Substitutions in a nanobody against an archaeal DtxR-family repressor

The starting design was a 118-residue nanobody that sat with its CDR2 and CDR3 loops against a largely helical face of an archaeal iron (metal) dependent repressor of the DtxR family. Every structure and binding effect described here was computed, not measured.

Target: MITEVEGKYIMAIYEAQMNGIVGIGPKKMAEIMNVKRPTAYEVLNKLAGMGYLKKDMGKYTLTEEGMALARRVVRNHRIIETMLYRMGIEADRACTIASRIQVNIEDDVVELICNRLGNPKECPHGRPIPEGVDK

Starting nanobody: QVQLVESGGGLVQAGGSLRLSCVVSGSTLGQYTLGWYRQAPGKQRELVAAINPFDITKYVDSVKGRFTISKDNAKKTVYLQMNSLKPEDTADYFCNLRHWINPGYNVWGQGTQVTVSS

Modelled complex:
Amino acid sequence: MITEVEGKYIMAIYEAQMNGIVGIGPKKMAEIMNVKRPTAYEVLNKLAGMGYLKKDMGKYTLTEEGMALARRVVRNHRIIETMLYRMGIEADRACTIASRIQVNIEDDVVELICNRLGNPKECPHGRPIPEGVDK
Amino acid sequence: QVQLVESGGGLVQAGGSLRLSCVVSGSTLGQYTLGWYRQAPGKQRELVAAINPFDITKYVDSVKGRFTISKDNAKKTVYLQMNSLKPEDTADYFCNLRHWINPGYNVWGQGTQVTVSS
């Protein structure tokens, strides 16, 4: 199980790839996370040691397992965000709450929620909801 | 506390140019997608231009080729260069800073008025 902070690192690399950017190095990650470069390096190497990232030419990219994890975390976030929004919670607040839950909710629970929402394709902020595995 | 202060608005004739500035205090820029939005009287606030932490930009179609967003990380300032201005560009222009990874966190400036006369 990864931490909320580690989930943010995974999401950053995922979002970079969705924007055509191949990998993130420790300097850029430290800027994005607002931490010192050694701190970012430590987290990136931990995630690489867990098999979620690979290091190539000083940048970290998602492995196959890392991409699967990233898609799951992003999907969980956007489905929870959509549920909260439809229950009357303002979109930015729903996003903030979902960020705290996204690594701590079981995937089968998220899929039940998604089904009850009518299988939405976008979150309230207009971002695509990654497709689930075996749907 | 993160705060945004816009400047550079004013009255300009159609076809003219303005440069808007937004000074960010209380943070560096690297965590954020920075954006310019505008709101005309009686209308919804709309995105005009945005720049993400990797300097990838996006623009609403009505301003493409005329407006340019840029930033200066050392000065903690984001800019909107507005060329070939049209009367329909008349609006209050707002700077926005939105955390790239946790986009529920965002901050708005108070805005600067741009008026484009015929």

Numbering runs sequentially along each chain, without an antibody scheme. In CDR2, Phe54 lay among the target's Ala16, Ile21, Ile24, Lys28 and Ile32. The backbone of Pro53 hydrogen-bonded to target Lys28, and Ile56 rested on target Asn19 and Ile21. In CDR1, Gln31 met target Asn34.

In CDR3, Arg98 formed a salt bridge and Asn106 a hydrogen bond with target Asp92. Trp100 covered the target's Ala12, Glu15, Ala16 and Ile32, with Ile101 alongside on Lys8 and Ala12. Asn102 hydrogen-bonded to target Ser99, and Pro103 leaned on target Cys95 and Arg127. Each round made one substitution in the running best, initially this design.

1. Changing proline 103 to leucine, in CDR3, was predicted to be tolerated, with no real gain. Leucine kept the contacts with target Cys95 and Arg127 and also reached His125, while other contacts came and went in both loops. Extra aliphatic reach was apparently not enough, and proline stayed.

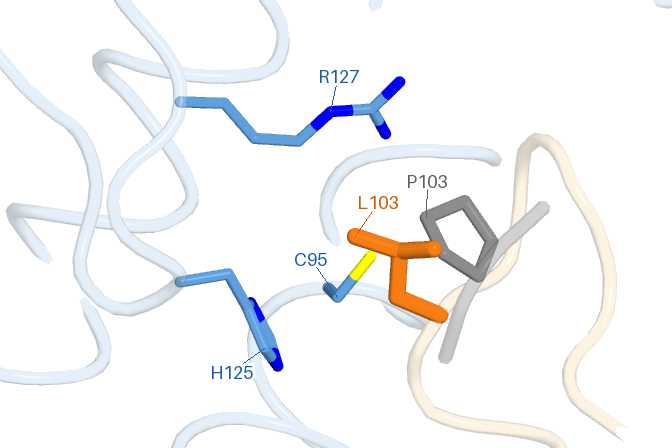
Proline 103 to leucine beside Cys95, His125 and Arg127, with the old side chain gray, the new one orange and target residues blue. Only one of the repeated predictions is pictured each time, with dashes for its possible hydrogen bonds; the discussion ignores those that don't recur across predictions.

2. With tyrosine 105 changed to arginine, the design ranked about level with the running best. The tyrosine had only grazed target Thr96, and the arginine found no lasting partner, which suggested that this CDR3 side chain contributed little. Binder Asp55 gained a salt bridge to target Lys28, but Phe54 lost touch with that residue and with target Ile21. Tyrosine was kept.

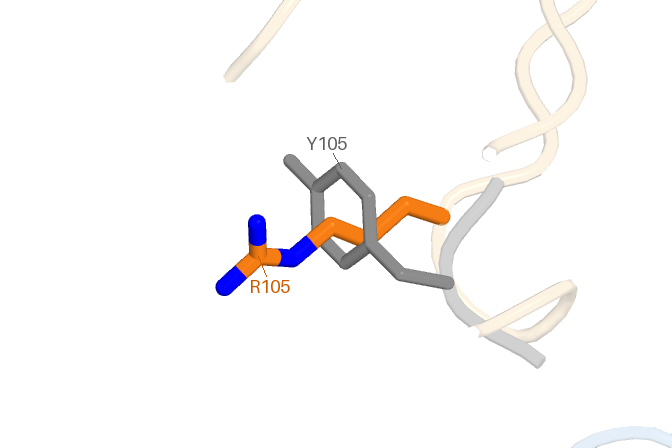
Tyrosine 105 to arginine, with no target residue near enough to be drawn.

3. The substitution of glycine 104 to lysine was predicted to be severely damaging. Glycine had lain just within reach of the target's helical Asp92, Cys95 and Thr96, whereas the lysine variant could not be placed reliably at all. The loop may have needed glycine's small size or backbone freedom, so glycine remained.

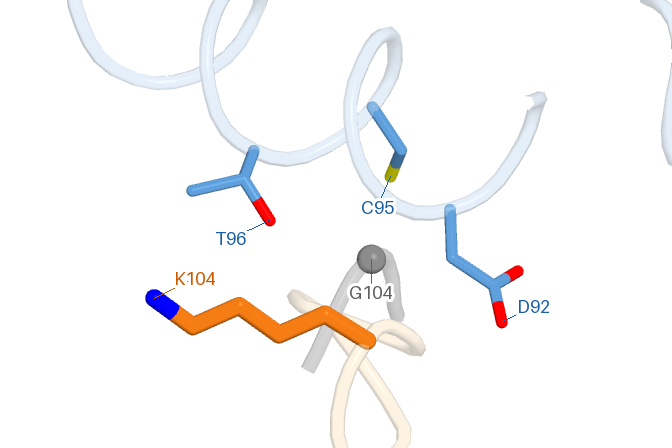
Glycine 104 to lysine near target Asp92, Cys95 and Thr96.

4. Arginine 98 to proline was expected to give a far weaker binder. The salt bridge to target Asp92 vanished, and proline made no consistent contact in its place. Further along CDR3, the backbones of Trp100 and Ile101 picked up hydrogen bonds to target Arg127, and Pro103 left target Cys95 for His125. Proline probably distorted the loop as well as removing a charge, and the substitution was dropped.

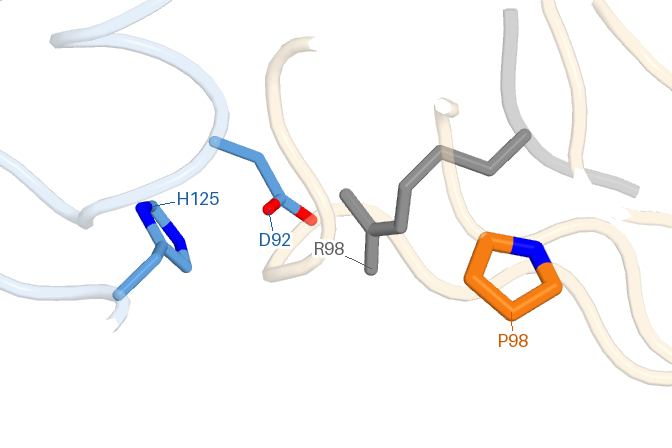
Arginine 98 to proline, shown with target Asp92 and His125.

5. Tryptophan 100 to phenylalanine was predicted to strengthen binding. Of the target residues under the tryptophan, the smaller ring retained only Glu15, giving up Ala12, Ala16 and Ile32. Binder Pro53 and Ile101 now settled on target Ile32, although Pro103 lost target Arg127. One reading was that a less bulky ring let its neighbours fit better. This design became the running best.

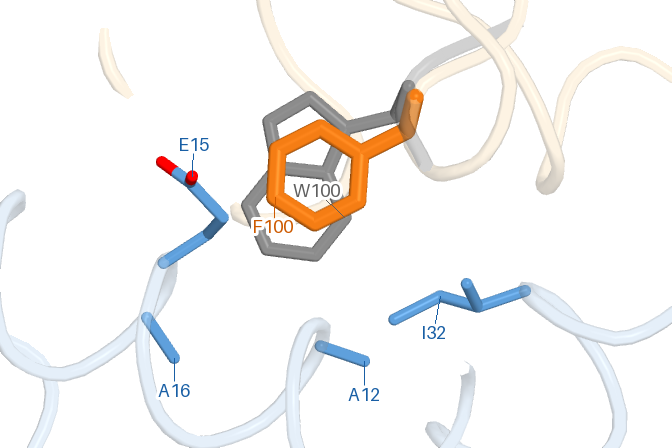
Tryptophan 100 to phenylalanine against target Ala12, Glu15, Ala16 and Ile32.

6. When proline 53 was changed to tyrosine, in CDR2, the design ranked far lower. Proline had offered a backbone hydrogen bond to target Lys28 and a nonpolar contact with Ile32. No trustworthy pose emerged for the variant, so crowding by the ring or the loss of proline's rigidity could only be suspected. Proline was retained.

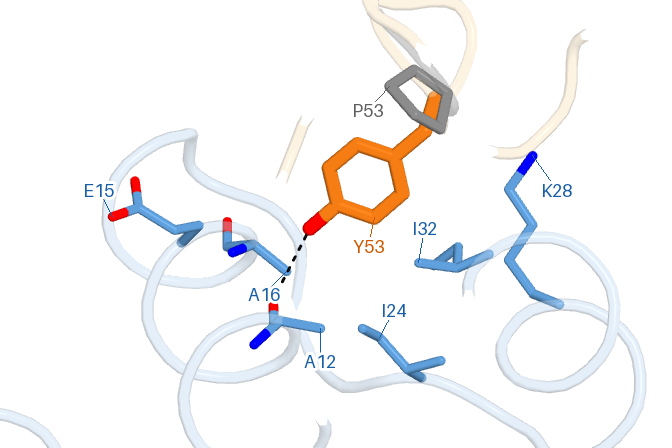
Proline 53 to tyrosine among target Ala12, Glu15, Ala16, Ile24, Lys28 and Ile32.

7. Phenylalanine 100 to tyrosine left predicted binding about the same. Tyrosine held on to target Glu15 and added Ala12, so either single ring seemed to suit this helix. Among other shifts, binder Arg98 lost its salt bridge to target Asp92 without an overall penalty, a hint that the charge pair alone did not explain round 4. Phenylalanine stayed.

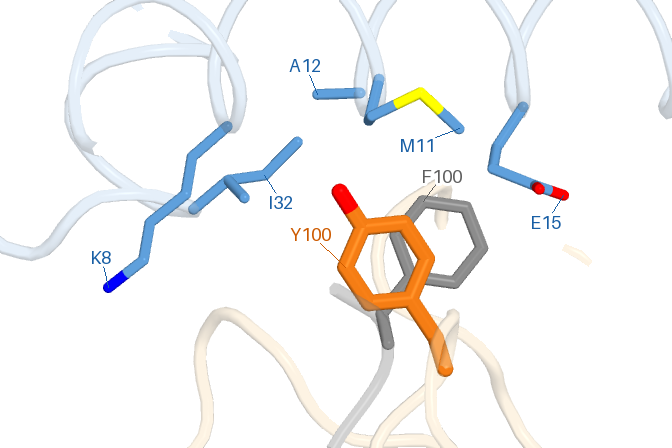
Phenylalanine 100 to tyrosine, with target Lys8, Met11, Ala12, Glu15 and Ile32.

8. The design with glycine 104 changed to leucine underperformed badly in silico. Leucine pressed against target Cys95 and His125, well beyond glycine's glancing contact. However, binder Pro103 lost target Cys95, Arg98 lost Asp92, and Pro53 lost Ile32. Since both a charged and a nonpolar side chain had fared poorly here, space or backbone shape was the likelier problem, and glycine was kept.

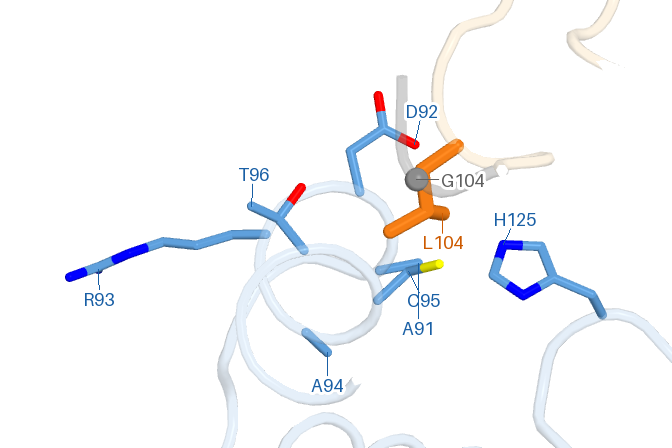
Glycine 104 to leucine beside target residues Ala91 through Thr96 and His125.

9. Proline 103 to tyrosine was predicted to be advantageous. Proline had by now been touching only target Cys95, while tyrosine spanned Cys95, His125 and Arg127. Binder Asn102 also gained a hydrogen bond to target Lys8, and Phe100 took over target Ile32 from Pro53 and Ile101. Leucine had reached the same three partners in an earlier background without benefit, so a flat ring probably fitted the histidine and arginine side chains better. Tyrosine was carried forward.

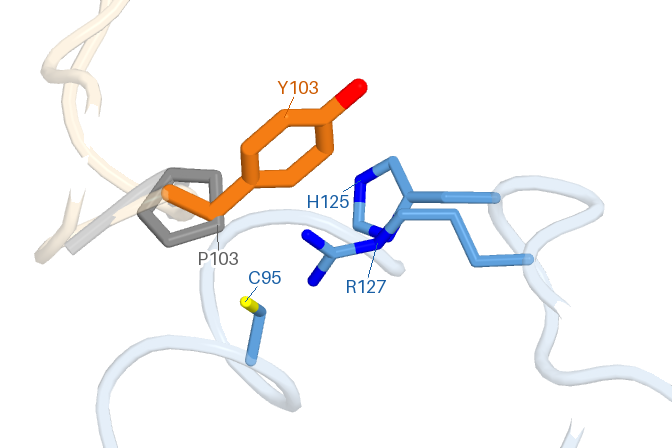
Proline 103 to tyrosine next to target Cys95, His125 and Arg127.

10. Changing tyrosine 103 to phenylalanine made little difference to the ranking. The ring still lay against target Cys95, His125 and Arg127, and nothing shifted elsewhere. The hydroxyl therefore appeared dispensable, but with no gain from removing it, the running best kept tyrosine.

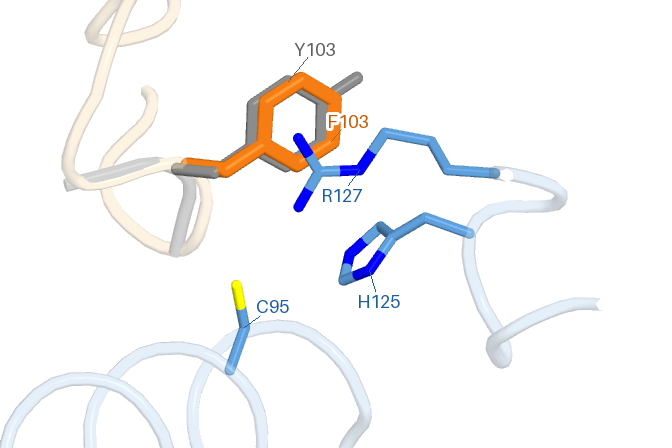
Tyrosine 103 to phenylalanine, shown with target Cys95, His125 and Arg127.

11. With histidine 99 changed to glycine, the nanobody outperformed the running best in silico. This CDR3 histidine had only brushed target Ile32. Glycine made no stable contact, and binder Phe100 lost Ile32 too, so the contacts did not explain the gain. Less crowding or a freer backbone may have helped. Glycine joined the running best.

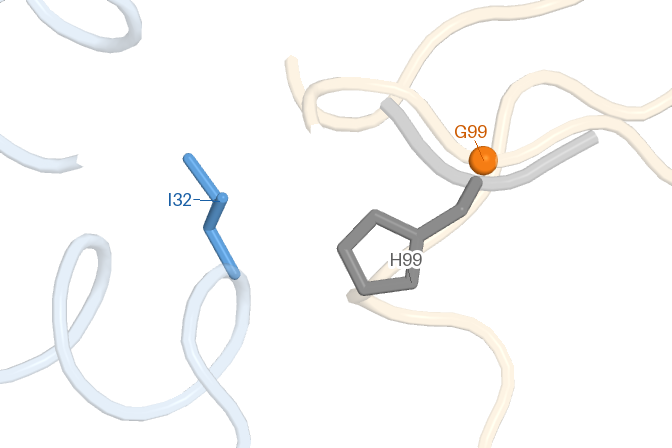
Histidine 99 to glycine near target Ile32.

12. Tyrosine 103 to serine was predicted to weaken binding. Where the ring had covered target Cys95, His125 and Arg127, serine merely skimmed Asp92, Cys95 and Arg127. Binder Asn102 lost its hydrogen bond to target Lys8, though Ile101 regained target Ile32. Serine seemed too short to cover this patch and was not kept.

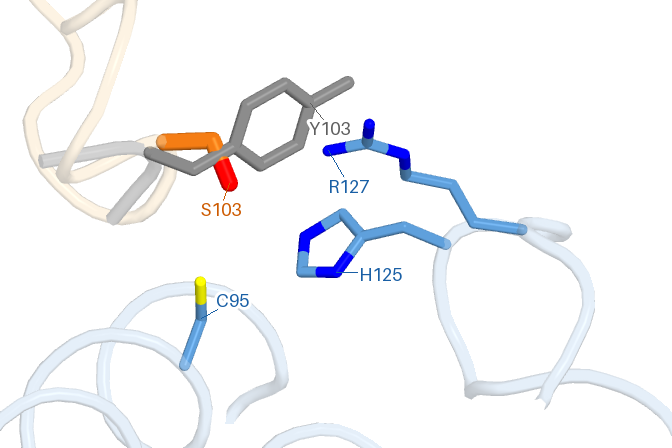
Tyrosine 103 to serine by target Cys95, His125 and Arg127.

13. Asparagine 52 to valine, in CDR2, ranked lower. In the running best, this asparagine hydrogen-bonded to target Asn19. Valine has no polar side-chain atoms and made only faint contact there. As nothing else changed, the missing hydrogen bond was the likely cost, and asparagine remained.

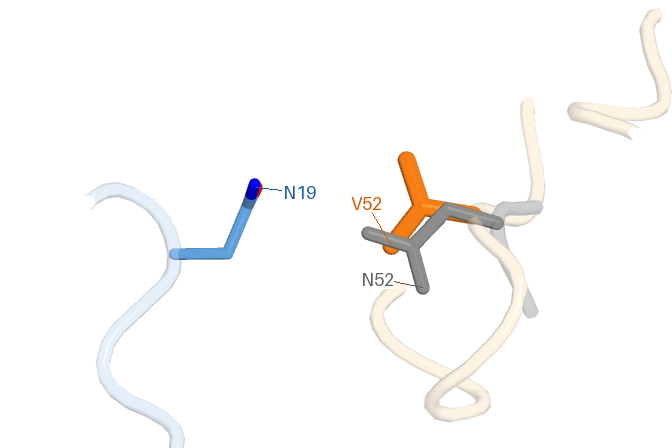
Asparagine 52 to valine opposite target Asn19.

14. A weaker binder was expected from changing tyrosine 103 to threonine. Like serine, threonine gave up target His125 and only just reached Asp92, Cys95 and Arg127, and the bond from binder Asn102 to target Lys8 was lost again. An extra methyl group apparently could not stand in for a ring, so tyrosine stayed.

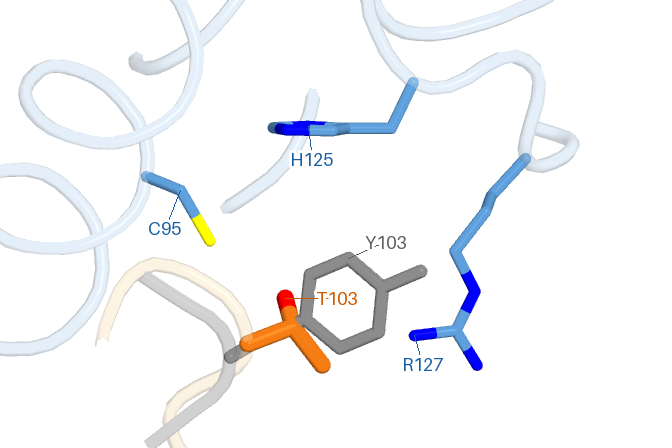
Tyrosine 103 to threonine facing target Cys95, His125 and Arg127.

15. Phenylalanine 54 to tyrosine was predicted to be damaging. Both rings touched the target's Ala16, Ile21, Ile24, Lys28 and Ile32, so the contacts gave no explanation. In this mostly nonpolar pocket, the hydroxyl may have been cramped or buried without a partner. Phenylalanine was retained.

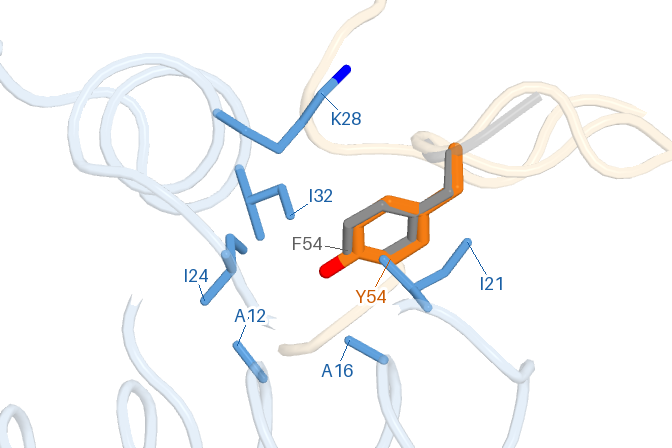
Phenylalanine 54 to tyrosine among target Ala12, Ala16, Ile21, Ile24, Lys28 and Ile32.

The best design overall came from round 11 and combined histidine 99 to glycine, tryptophan 100 to phenylalanine and proline 103 to tyrosine. It ranked far higher than the start, and its interface was predicted with confidence.

Final nanobody: QVQLVESGGGLVQAGGSLRLSCVVSGSTLGQYTLGWYRQAPGKQRELVAAINPFDITKYVDSVKGRFTISKDNAKKTVYLQMNSLKPEDTADYFCNLRGFINYGYNVWGQGTQVTVSS

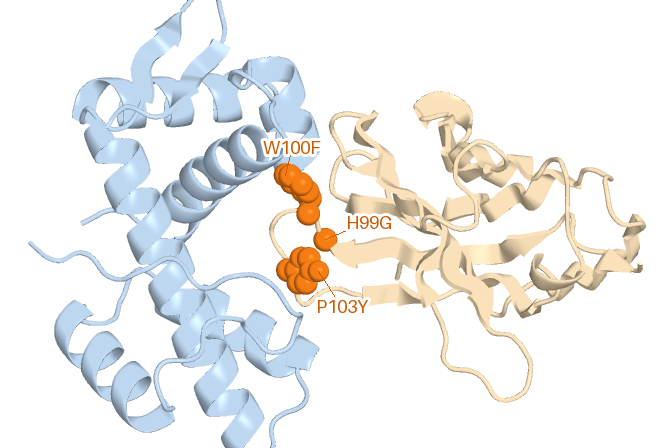
The final complex, with the target pale blue, the binder pale orange and the side chains that differ from the start as orange spheres.

For this target, the predictions favored a CDR2 with nonpolar Phe54 in the pocket around target Ile21, Ile24 and Ile32, compact Pro53 beside target Lys28, and Asn52 hydrogen-bonding to target Asn19. In CDR3 they favored a single aromatic ring at 100 against target Glu15, another at 103 across target Cys95, His125 and Arg127, Arg98 facing target Asp92, and glycine at 99 and 104. Binder Gln31, Ile56, Ile101, Asn102 and Asn106 also held the modelled interface but were never varied.

The predictions argued against bulk at binder positions 53 and 104, proline at 98, valine at 52, a hydroxyl on the ring at 54, and small polar side chains at 103. They favored rings where the target offered a surface to cover, and small residues where the loops probably needed room.